Target, bacterial adenylate kinase: MVDETTPKKICLFGPQGSGKGTQAERLVGLFGVPHVSPGNIFRQAVAEGSELGLKVESIINSGSLVPDEVTNQLVKERLELEDCLDGFVLDGYPRNEVQAVALDEVSTLTHVIVIEIPDEESISRISMRRTCSNCGMTYHLQSKPSKVEGVCDSCGSELVQRDDDKPEAIRHRLNIYHQETEPLIKRYEDRGVLHRIDGRGSIDAVWERVQSCFFS

Starting minibinder: QLSEREIAIFFDLLRLIREILRSPDYGASFDEFRSAMDEARRESKNFSPDFLRILDNFQENLDYFFDD

Predicted starting complex, target first:
């Protein structure tokens, strides 16, 4: 039985194509805690007109890289809000050591879940994505195919594979994950909060494995 | 100084970035941004180092904040 009574401060790791985001959403639904990601925080900060949100927007629009210090401040301010005091699901942060050190100063995680798949599986999953050359609608050759192969259901235009969904681009992003993010896992393993989950198989099969991290 | 071609690409990308940053349903704009970056990358041997850095920063920022 899943233990729903104790605080759940959860962080998800996994390479692109691992299904990490889908599992995060299911955990959010199960525990009723906030889904925390840099993208969600940033978009809300911009919508609210906060000084920090406008600062990040200005940096991006200038063609400059958003420094870790700024990203760390966004996350810190979000996790210090009352709705995060007893739990959250953190997704897409930390991605490097500077961010991991900053997170330690803000919160103590109860569960760190690593969704693992072979690189070949990540490449296979992402490389099957297709995008309408006209309207931008997305398809997946296996899980969300168009009715007529290579043709958009909405507008009838050609479906294409974007360059960043081709294997070489995917391998490059996977190498960055292995170099910058994957070493952070050791930090959490040493603290006894790490759970390694096989990400192969169906979404539901992976979900059952993720839930098992919370059995009492 | 950016060339006329670099300036045209910069403002096209900036338009897409603004749509992504301000739209609650940004998926189509993000897909369009990625396609525009692909096209720009194919021309990259003609670009100044300063413009290449801007392209890299746009890509890295948007991937970080909005890549699923």
């Amino acid at each position: 039985m899943v233990d729903e009574t104790t605080p759940k401060k959860i962080c998800l790791f996994g390479p692109q194509g691992s299904g990490k985001g889908t599992q995060a959403e299911r955990l959010v639904g199960l525990f009723g805690v906030p889904h925390v990601s840099p993208g969600n925080i940033f978009r809300q900060a911009v919508a609210e007109g906060s000084e920090l949100g406008l600062k990040v927007e200005s940096i991006i629009n200038s063609g400059s890289l958003v420094p870790d210090e700024v990203t760390n401040q966004l996350v810190k301010e979000r996790l210090e809000l009352e709705d995060c005091l007893d739990g959250f699901v953190l997704d897409g942060y930390p991605r490097n050591e500077v961010q991991a050190v900053a997170l330690d100063e803000v919160s103590t995680l109860t569960h760190v879940i690593v969704i693992e798949i072979p690189d070949e599986e990540s490449i296979s999953r992402i490389s099957m994505r297709r995008t309408c050359s006209n309207c931008g609608m997305t398809y997946h050759l296996q899980s969300k195919p168009s009715k007529v192969e290579g043709v958009c259901d909405s507008c009838g235009s050609e479906l294409v594979q974007r360059d960043d969904d081709k294997p070489e681009a995917i391998r490059h992003r996977l190498n960055i994950y292995h170099q910058e993010t994957e070493p952070l896992i050791k930090r959490y393993e040493d603290r006894g909060v790490l759970h390694r989950i096989d990400g192969r198989g169906s979404i539901d099969a992976v979900w059952e494995r993720v839930q098992s991290c919370f059995f009492s | 100084q950016l060339s006329e071609r670099e300036i045209a690409i910069f403002f096209d990308l900036l338009r897409l970035i603004r749509e992504i940053l301000r739209s609650p349903d940004y998926g189509a704009s993000f897909d369009e941004f990625r396609s525009a970056m692909d096209e720009a990358r194919r021309e990259s041997k003609n670009f100044s180092p300063d413009f290449l850095r801007i392209l890299d920063n746009f890509q890295e920022n948007l991937d970080y904040f909005f890549d699923d």

All structures and binding outcomes described here are computed predictions, and none comes from an experiment.

## Design 1: p.Leu21His

The starting sequence is the current lead, and its Leu21, in helix 1, rests against target Phe42 and Glu57. What happens with histidine here?

Result: Predicted binding is greatly reduced. His21 touches target Phe42 and Val46 and hydrogen bonds to Glu57, which loses its salt bridge with binder Arg22. A polar ring probably suits this largely hydrophobic spot poorly.

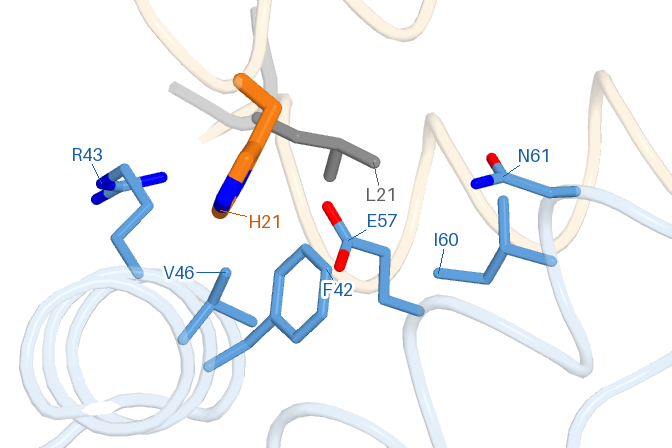
The p.Leu21His mutation, with the old side chain gray, the new one orange, and target residues including Phe42, Val46 and Glu57 blue. The close-ups each come from a single predicted structure, whose polar contacts are dashed; a bond that most other predictions lack is treated as absent in the text.

## Design 2: p.Leu14Phe

Binder Leu14, also in helix 1, touches target Asn61. How does the larger phenylalanine fare?

Result: This design is expected to be a weaker binder. Phe14 still reaches only target Asn61, so the ring seems to add bulk without finding another partner.

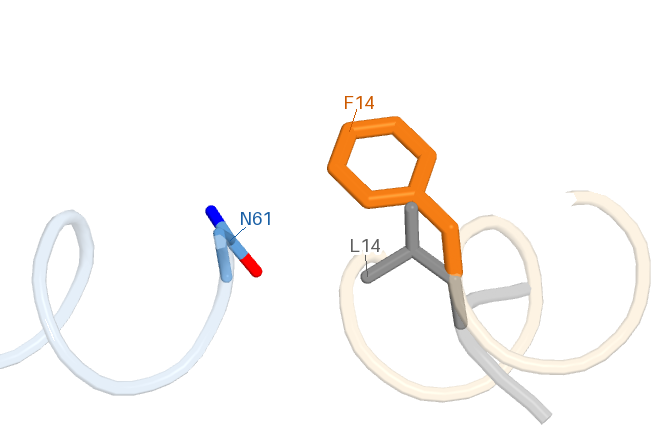
The p.Leu14Phe mutation beside target Asn61.

## Design 3: p.Leu21Lys

Binder Leu21 lies against both the aromatic Phe42 and the acidic Glu57 of the target. What does a positive charge do there?

Result: Predicted binding is reduced. Lys21 forms a salt bridge with target Glu57, but binder Arg22 loses its own, and position 21 no longer touches target Phe42. As with histidine, a new polar bond apparently cannot replace leucine's hydrophobic fit.

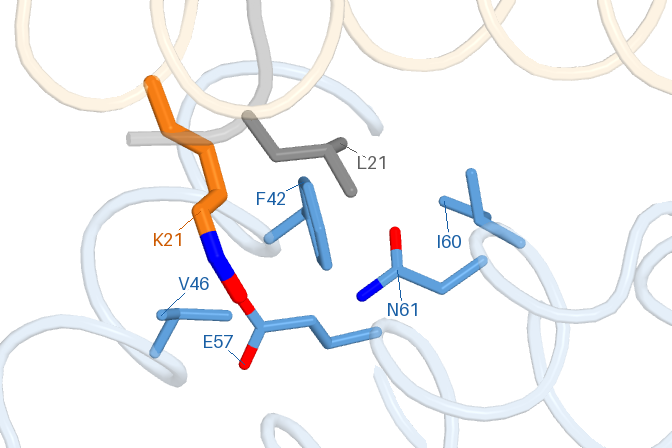
The p.Leu21Lys mutation near target Phe42 and Glu57.

## Design 4: p.Asn61Trp

In helix 3, binder Asn61 contacts target Ile60 and Leu65 and hydrogen bonds to the backbone of Ser64 and Val66. What follows if it becomes tryptophan?

Result: A much weaker binder is expected. Trp61 reaches target Phe42, Val56, Ile60 and Val66 and keeps the bond to Ser64, but the bond to Val66 disappears and the binder shifts. The large ring probably cannot fit without disturbing its neighbors.

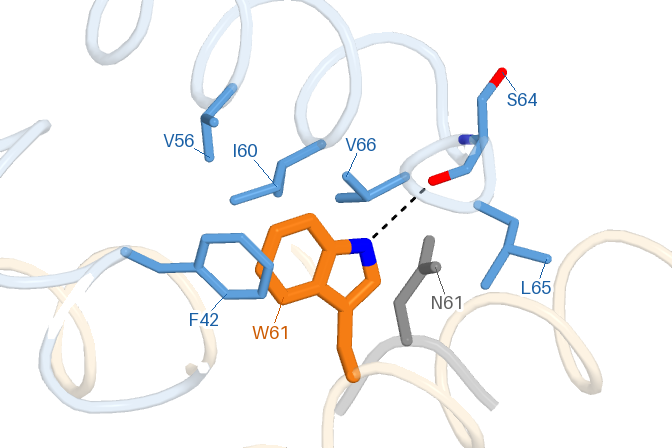
The p.Asn61Trp mutation among target Phe42, Ile60, Ser64 and Val66.

## Design 5: p.Arg42Lys

Binder Arg42, in helix 2, makes a salt bridge with target Asp163. Does it matter if lysine carries the charge instead?

Result: Predicted binding is essentially unchanged, and the current lead stays. Lys42 has no lasting contact with the target, which suggests that the bridge contributes little.

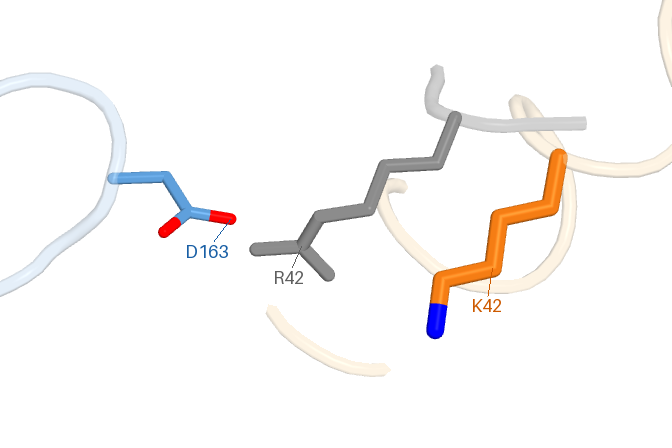
The p.Arg42Lys mutation with target Asp163.

## Design 6: p.Tyr64Lys

Binder Tyr64, in helix 3, sits against target Pro38, Thr71 and Arg95 and hydrogen bonds to Gln99. How does lysine compare?

Result: Predicted binding is sharply reduced. The variant cannot be placed reliably on the target, so its contacts are unknown. Losing the ring and bringing a positive charge near target Arg95 are both plausible causes.

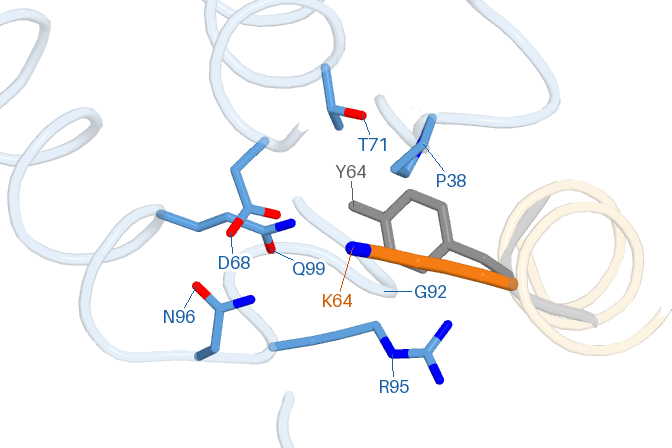
The p.Tyr64Lys variant laid onto the current lead's pose, with target Pro38, Thr71, Arg95 and Gln99.

## Design 7: p.Arg34Leu

Binder Arg34, in helix 2, pairs with target Asp164, but also touches Arg162 and lies near Arg129, both positive like itself. What is the effect of an uncharged leucine?

Result: Predicted binding stays about the same, and the mutation is not kept. Leu34 retains only the contact with target Arg162. The lost attraction and the relieved repulsion may roughly cancel.

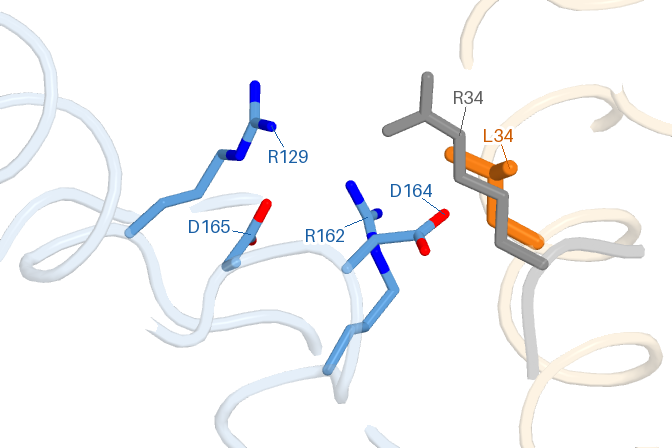
The p.Arg34Leu mutation near target Arg129, Arg162 and Asp164.

## Design 8: p.Arg34Asn

Binder Arg34, amid target Arg129, Arg162 and Asp164, now becomes asparagine. Does a small polar residue behave differently?

Result: Again predicted binding hardly moves, and arginine remains. Asn34 touches target Arg162, while the backbone of binder Tyr64 gains a hydrogen bond to target Arg95. Position 34 appears tolerant of quite different chemistries.

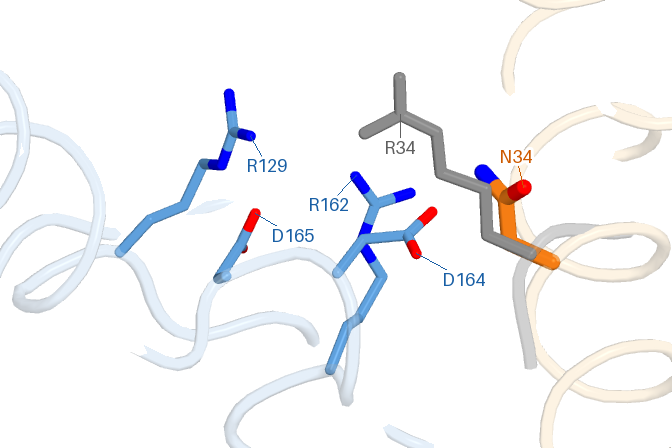
The p.Arg34Asn mutation near target Arg129, Arg162 and Asp164.

## Design 9: p.Phe65Trp

Binder Phe65, in helix 3, nestles among target Pro38, Gly39, Phe42, Val56, Ile60 and Val66. What does a larger ring do in this hydrophobic pocket?

Result: The design is expected to be a far weaker binder. Trp65 touches target Pro38, Phe42 and Thr71 and makes a backbone hydrogen bond with Gly39, but loses Val56, Ile60 and Val66. It is probably too large to sit as phenylalanine does.

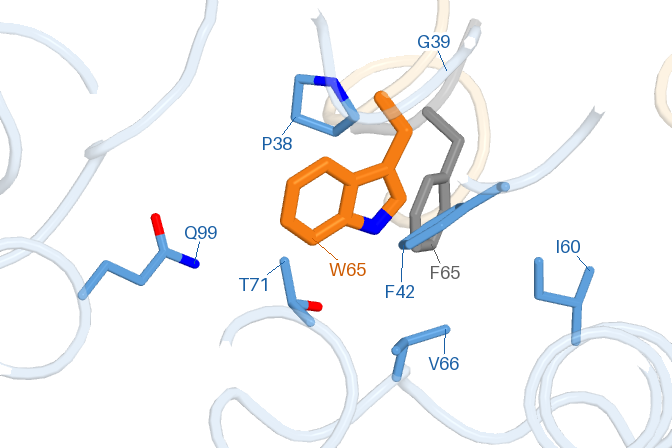
The p.Phe65Trp mutation among target Pro38, Phe42, Ile60 and Val66.

## Design 10: p.Asn61Glu

Binder Asn61 hydrogen bonds to the target backbone at Ser64 and Val66. How does glutamate fare in its place?

Result: Predicted binding is greatly reduced, and no trustworthy bound arrangement emerges. Glutamate is longer, charged and unable to donate a side-chain hydrogen bond. Taken with the tryptophan result, this suggests that the target loop prefers a compact, neutral amide.

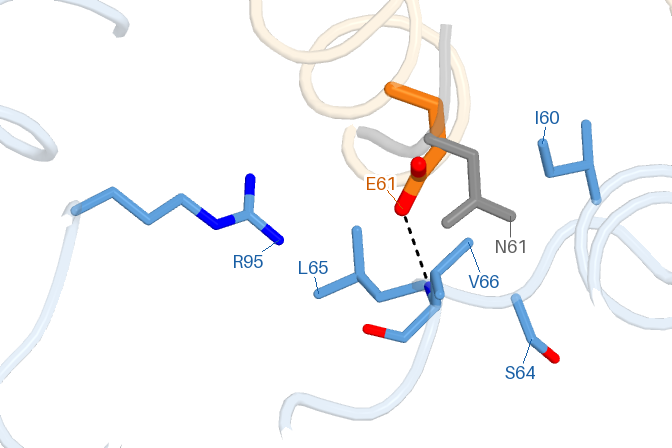
The p.Asn61Glu mutation with target Ser64, Leu65 and Val66.

## Design 11: p.Asn57Trp

Binder Asn57, in helix 3, lies along target Gly63, Ser64 and Leu65 and hydrogen bonds to the Gly63 backbone. What happens with tryptophan?

Result: A much weaker binder is expected. Its placement is too uncertain to assign contacts, but the bulky ring may crowd the loop and forfeit the hydrogen bond.

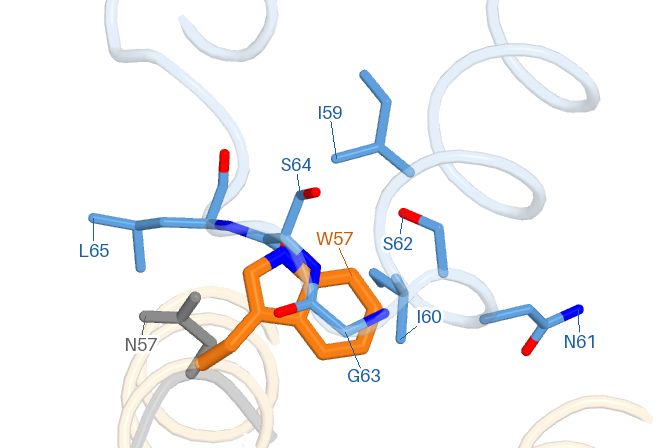
The p.Asn57Trp variant laid onto the current lead's pose, with target Gly63, Ser64 and Leu65.

## Design 12: p.Glu32Arg

Binder Glu32, in helix 2, has no persistent contact with the target. Does reversing its charge make a difference?

Result: Predicted binding is improved, and this design becomes the current lead. Arg32 has no stable partner either, so its own contacts do not explain the gain. Elsewhere, binder Ile17 now meets target Ile60 and binder Phe58 meets target Asn61, while binder Arg42 loses its salt bridge. The effect may be indirect.

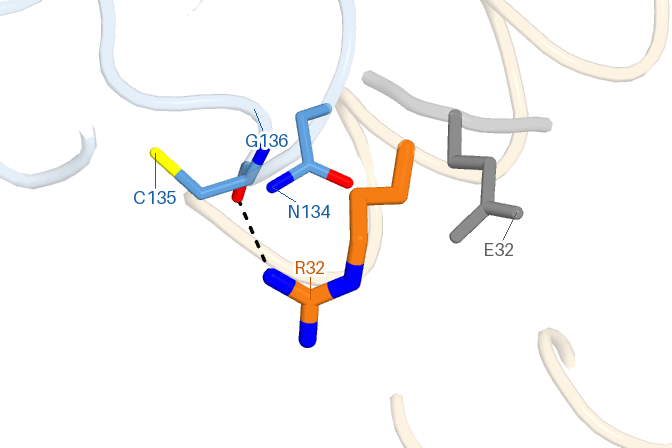
The p.Glu32Arg mutation with target Asn134, Cys135 and Gly136.

## Design 13: p.Phe10Leu

Binder Phe10, in helix 1, only grazes target Asn61. What comes of trimming it to leucine?

Result: Predicted binding is about level with the current lead, which keeps Phe10. Leu10 makes no consistent target contact, and the ring's glancing touch seems dispensable.

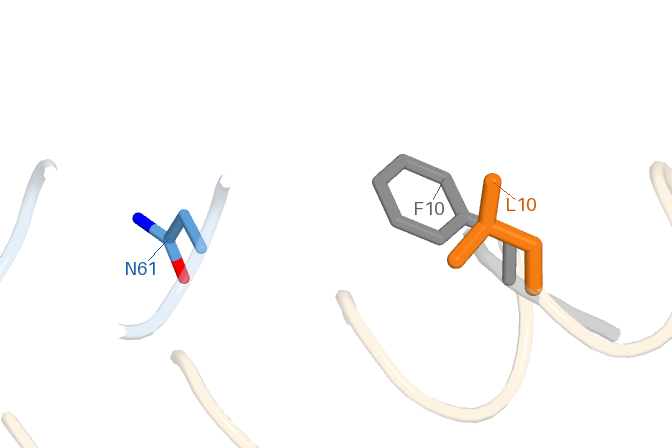
The p.Phe10Leu mutation with target Asn61.

## Design 14: p.Asp31Leu

Binder Asp31, in helix 2, forms a salt bridge with target Arg162. How does a hydrophobic side chain compare?

Result: Predicted binding is reduced. Leu31 leans on target Ser133 and Arg162, and binder Asp67 picks up a bridge to that arginine. Leucine offers neither charge nor side-chain hydrogen bonds, probably a drawback in such polar surroundings.

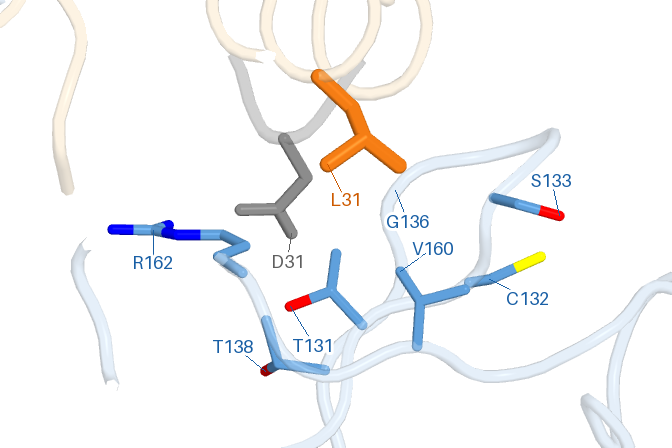
The p.Asp31Leu mutation near target Ser133 and Arg162.

## Design 15: p.Tyr64Phe

In the current lead, binder Tyr64 contacts target Pro38, Thr71 and Arg95, with hydrogen bonds from its hydroxyl to Gln99 and from its backbone to Arg95. What if the hydroxyl is removed?

Result: This design is expected to be a stronger binder and becomes the current lead. Phe64 retains the ring contacts and backbone bond, and now rests against target Gln99. Given the lysine result, the ring seems to be what matters, and the hydroxyl's bond may not repay the cost of shedding water.

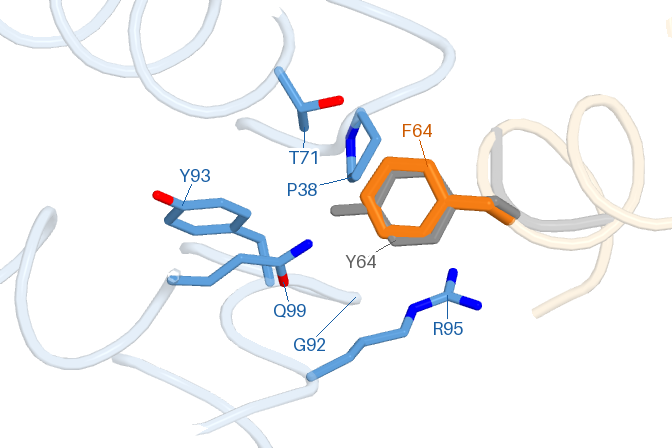
The p.Tyr64Phe mutation among target Pro38, Thr71, Arg95 and Gln99.

## Design 16: p.Tyr26Pro

Binder Tyr26, in helix 2, lies against target Arg43. What does proline do here?

Result: A weaker binder is expected. Pro26 still touches target Arg43, but its small ring probably makes a poorer partner for arginine than an aromatic face, and it may also strain the backbone.

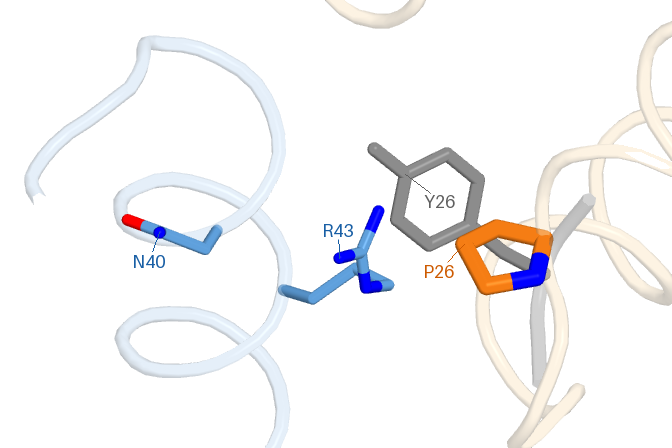
The p.Tyr26Pro mutation beside target Asn40 and Arg43.

## Design 17: p.Asp31Asn

Binder Asp31 touches target Arg162 and pairs with its charge. What happens with a neutral amide of similar size?

Result: Predicted binding is practically unchanged, so Asp31 stays. Asn31 hydrogen bonds to target Thr138, Arg162 and the Gly136 backbone. These bonds, which leucine cannot make, may compensate for the lost salt bridge.

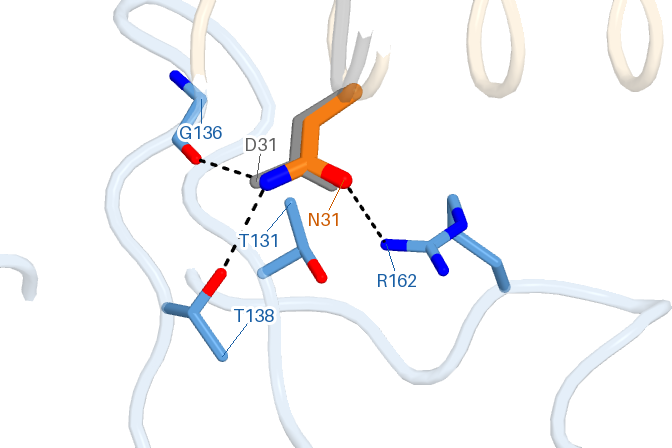
The p.Asp31Asn mutation among target Thr131, Gly136, Thr138 and Arg162.

## The final design

The best design is Design 15, which carries p.Glu32Arg and p.Tyr64Phe and is expected to be a much stronger binder than the start.

Final sequence: QLSEREIAIFFDLLRLIREILRSPDYGASFDRFRSAMDEARRESKNFSPDFLRILDNFQENLDFFFDD

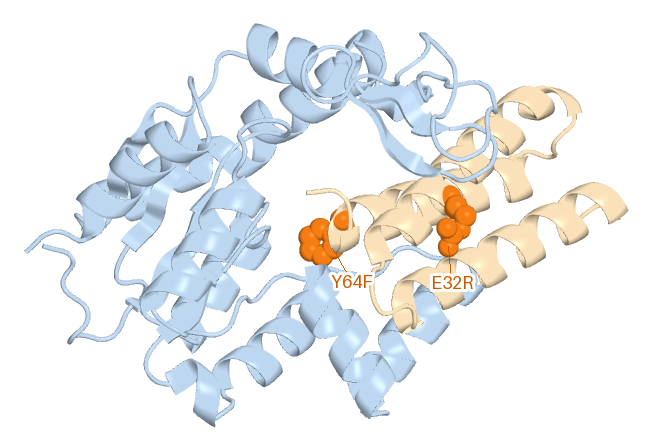
The final complex, with the target pale blue, the binder pale orange, and the side chains from p.Glu32Arg and p.Tyr64Phe as orange spheres.

## What this target wants

The predictions favor an interface centered on binder helix 3. Asparagines at binder positions 57 and 61 hydrogen bond to the target backbone between Gly63 and Val66. Phenylalanine is preferred at binder position 64, against target Pro38, Thr71 and Arg95, and at 65, in the pocket around target Phe42 and Ile60.

Elsewhere on the binder, they favor leucines at 14 and 21, tyrosine at 26, and aspartate or asparagine at 31, facing target Arg162. Arginine is preferred to glutamate at 32 for unclear reasons, while positions 10, 34 and 42 tolerate the substitutions tried.

The changes to avoid, by these predictions, are tryptophan at 57, 61 or 65, glutamate at 61, lysine at 64 and histidine at 21, all heavily penalized. Lysine at 21, phenylalanine at 14, proline at 26 and leucine at 31 also reduce predicted binding.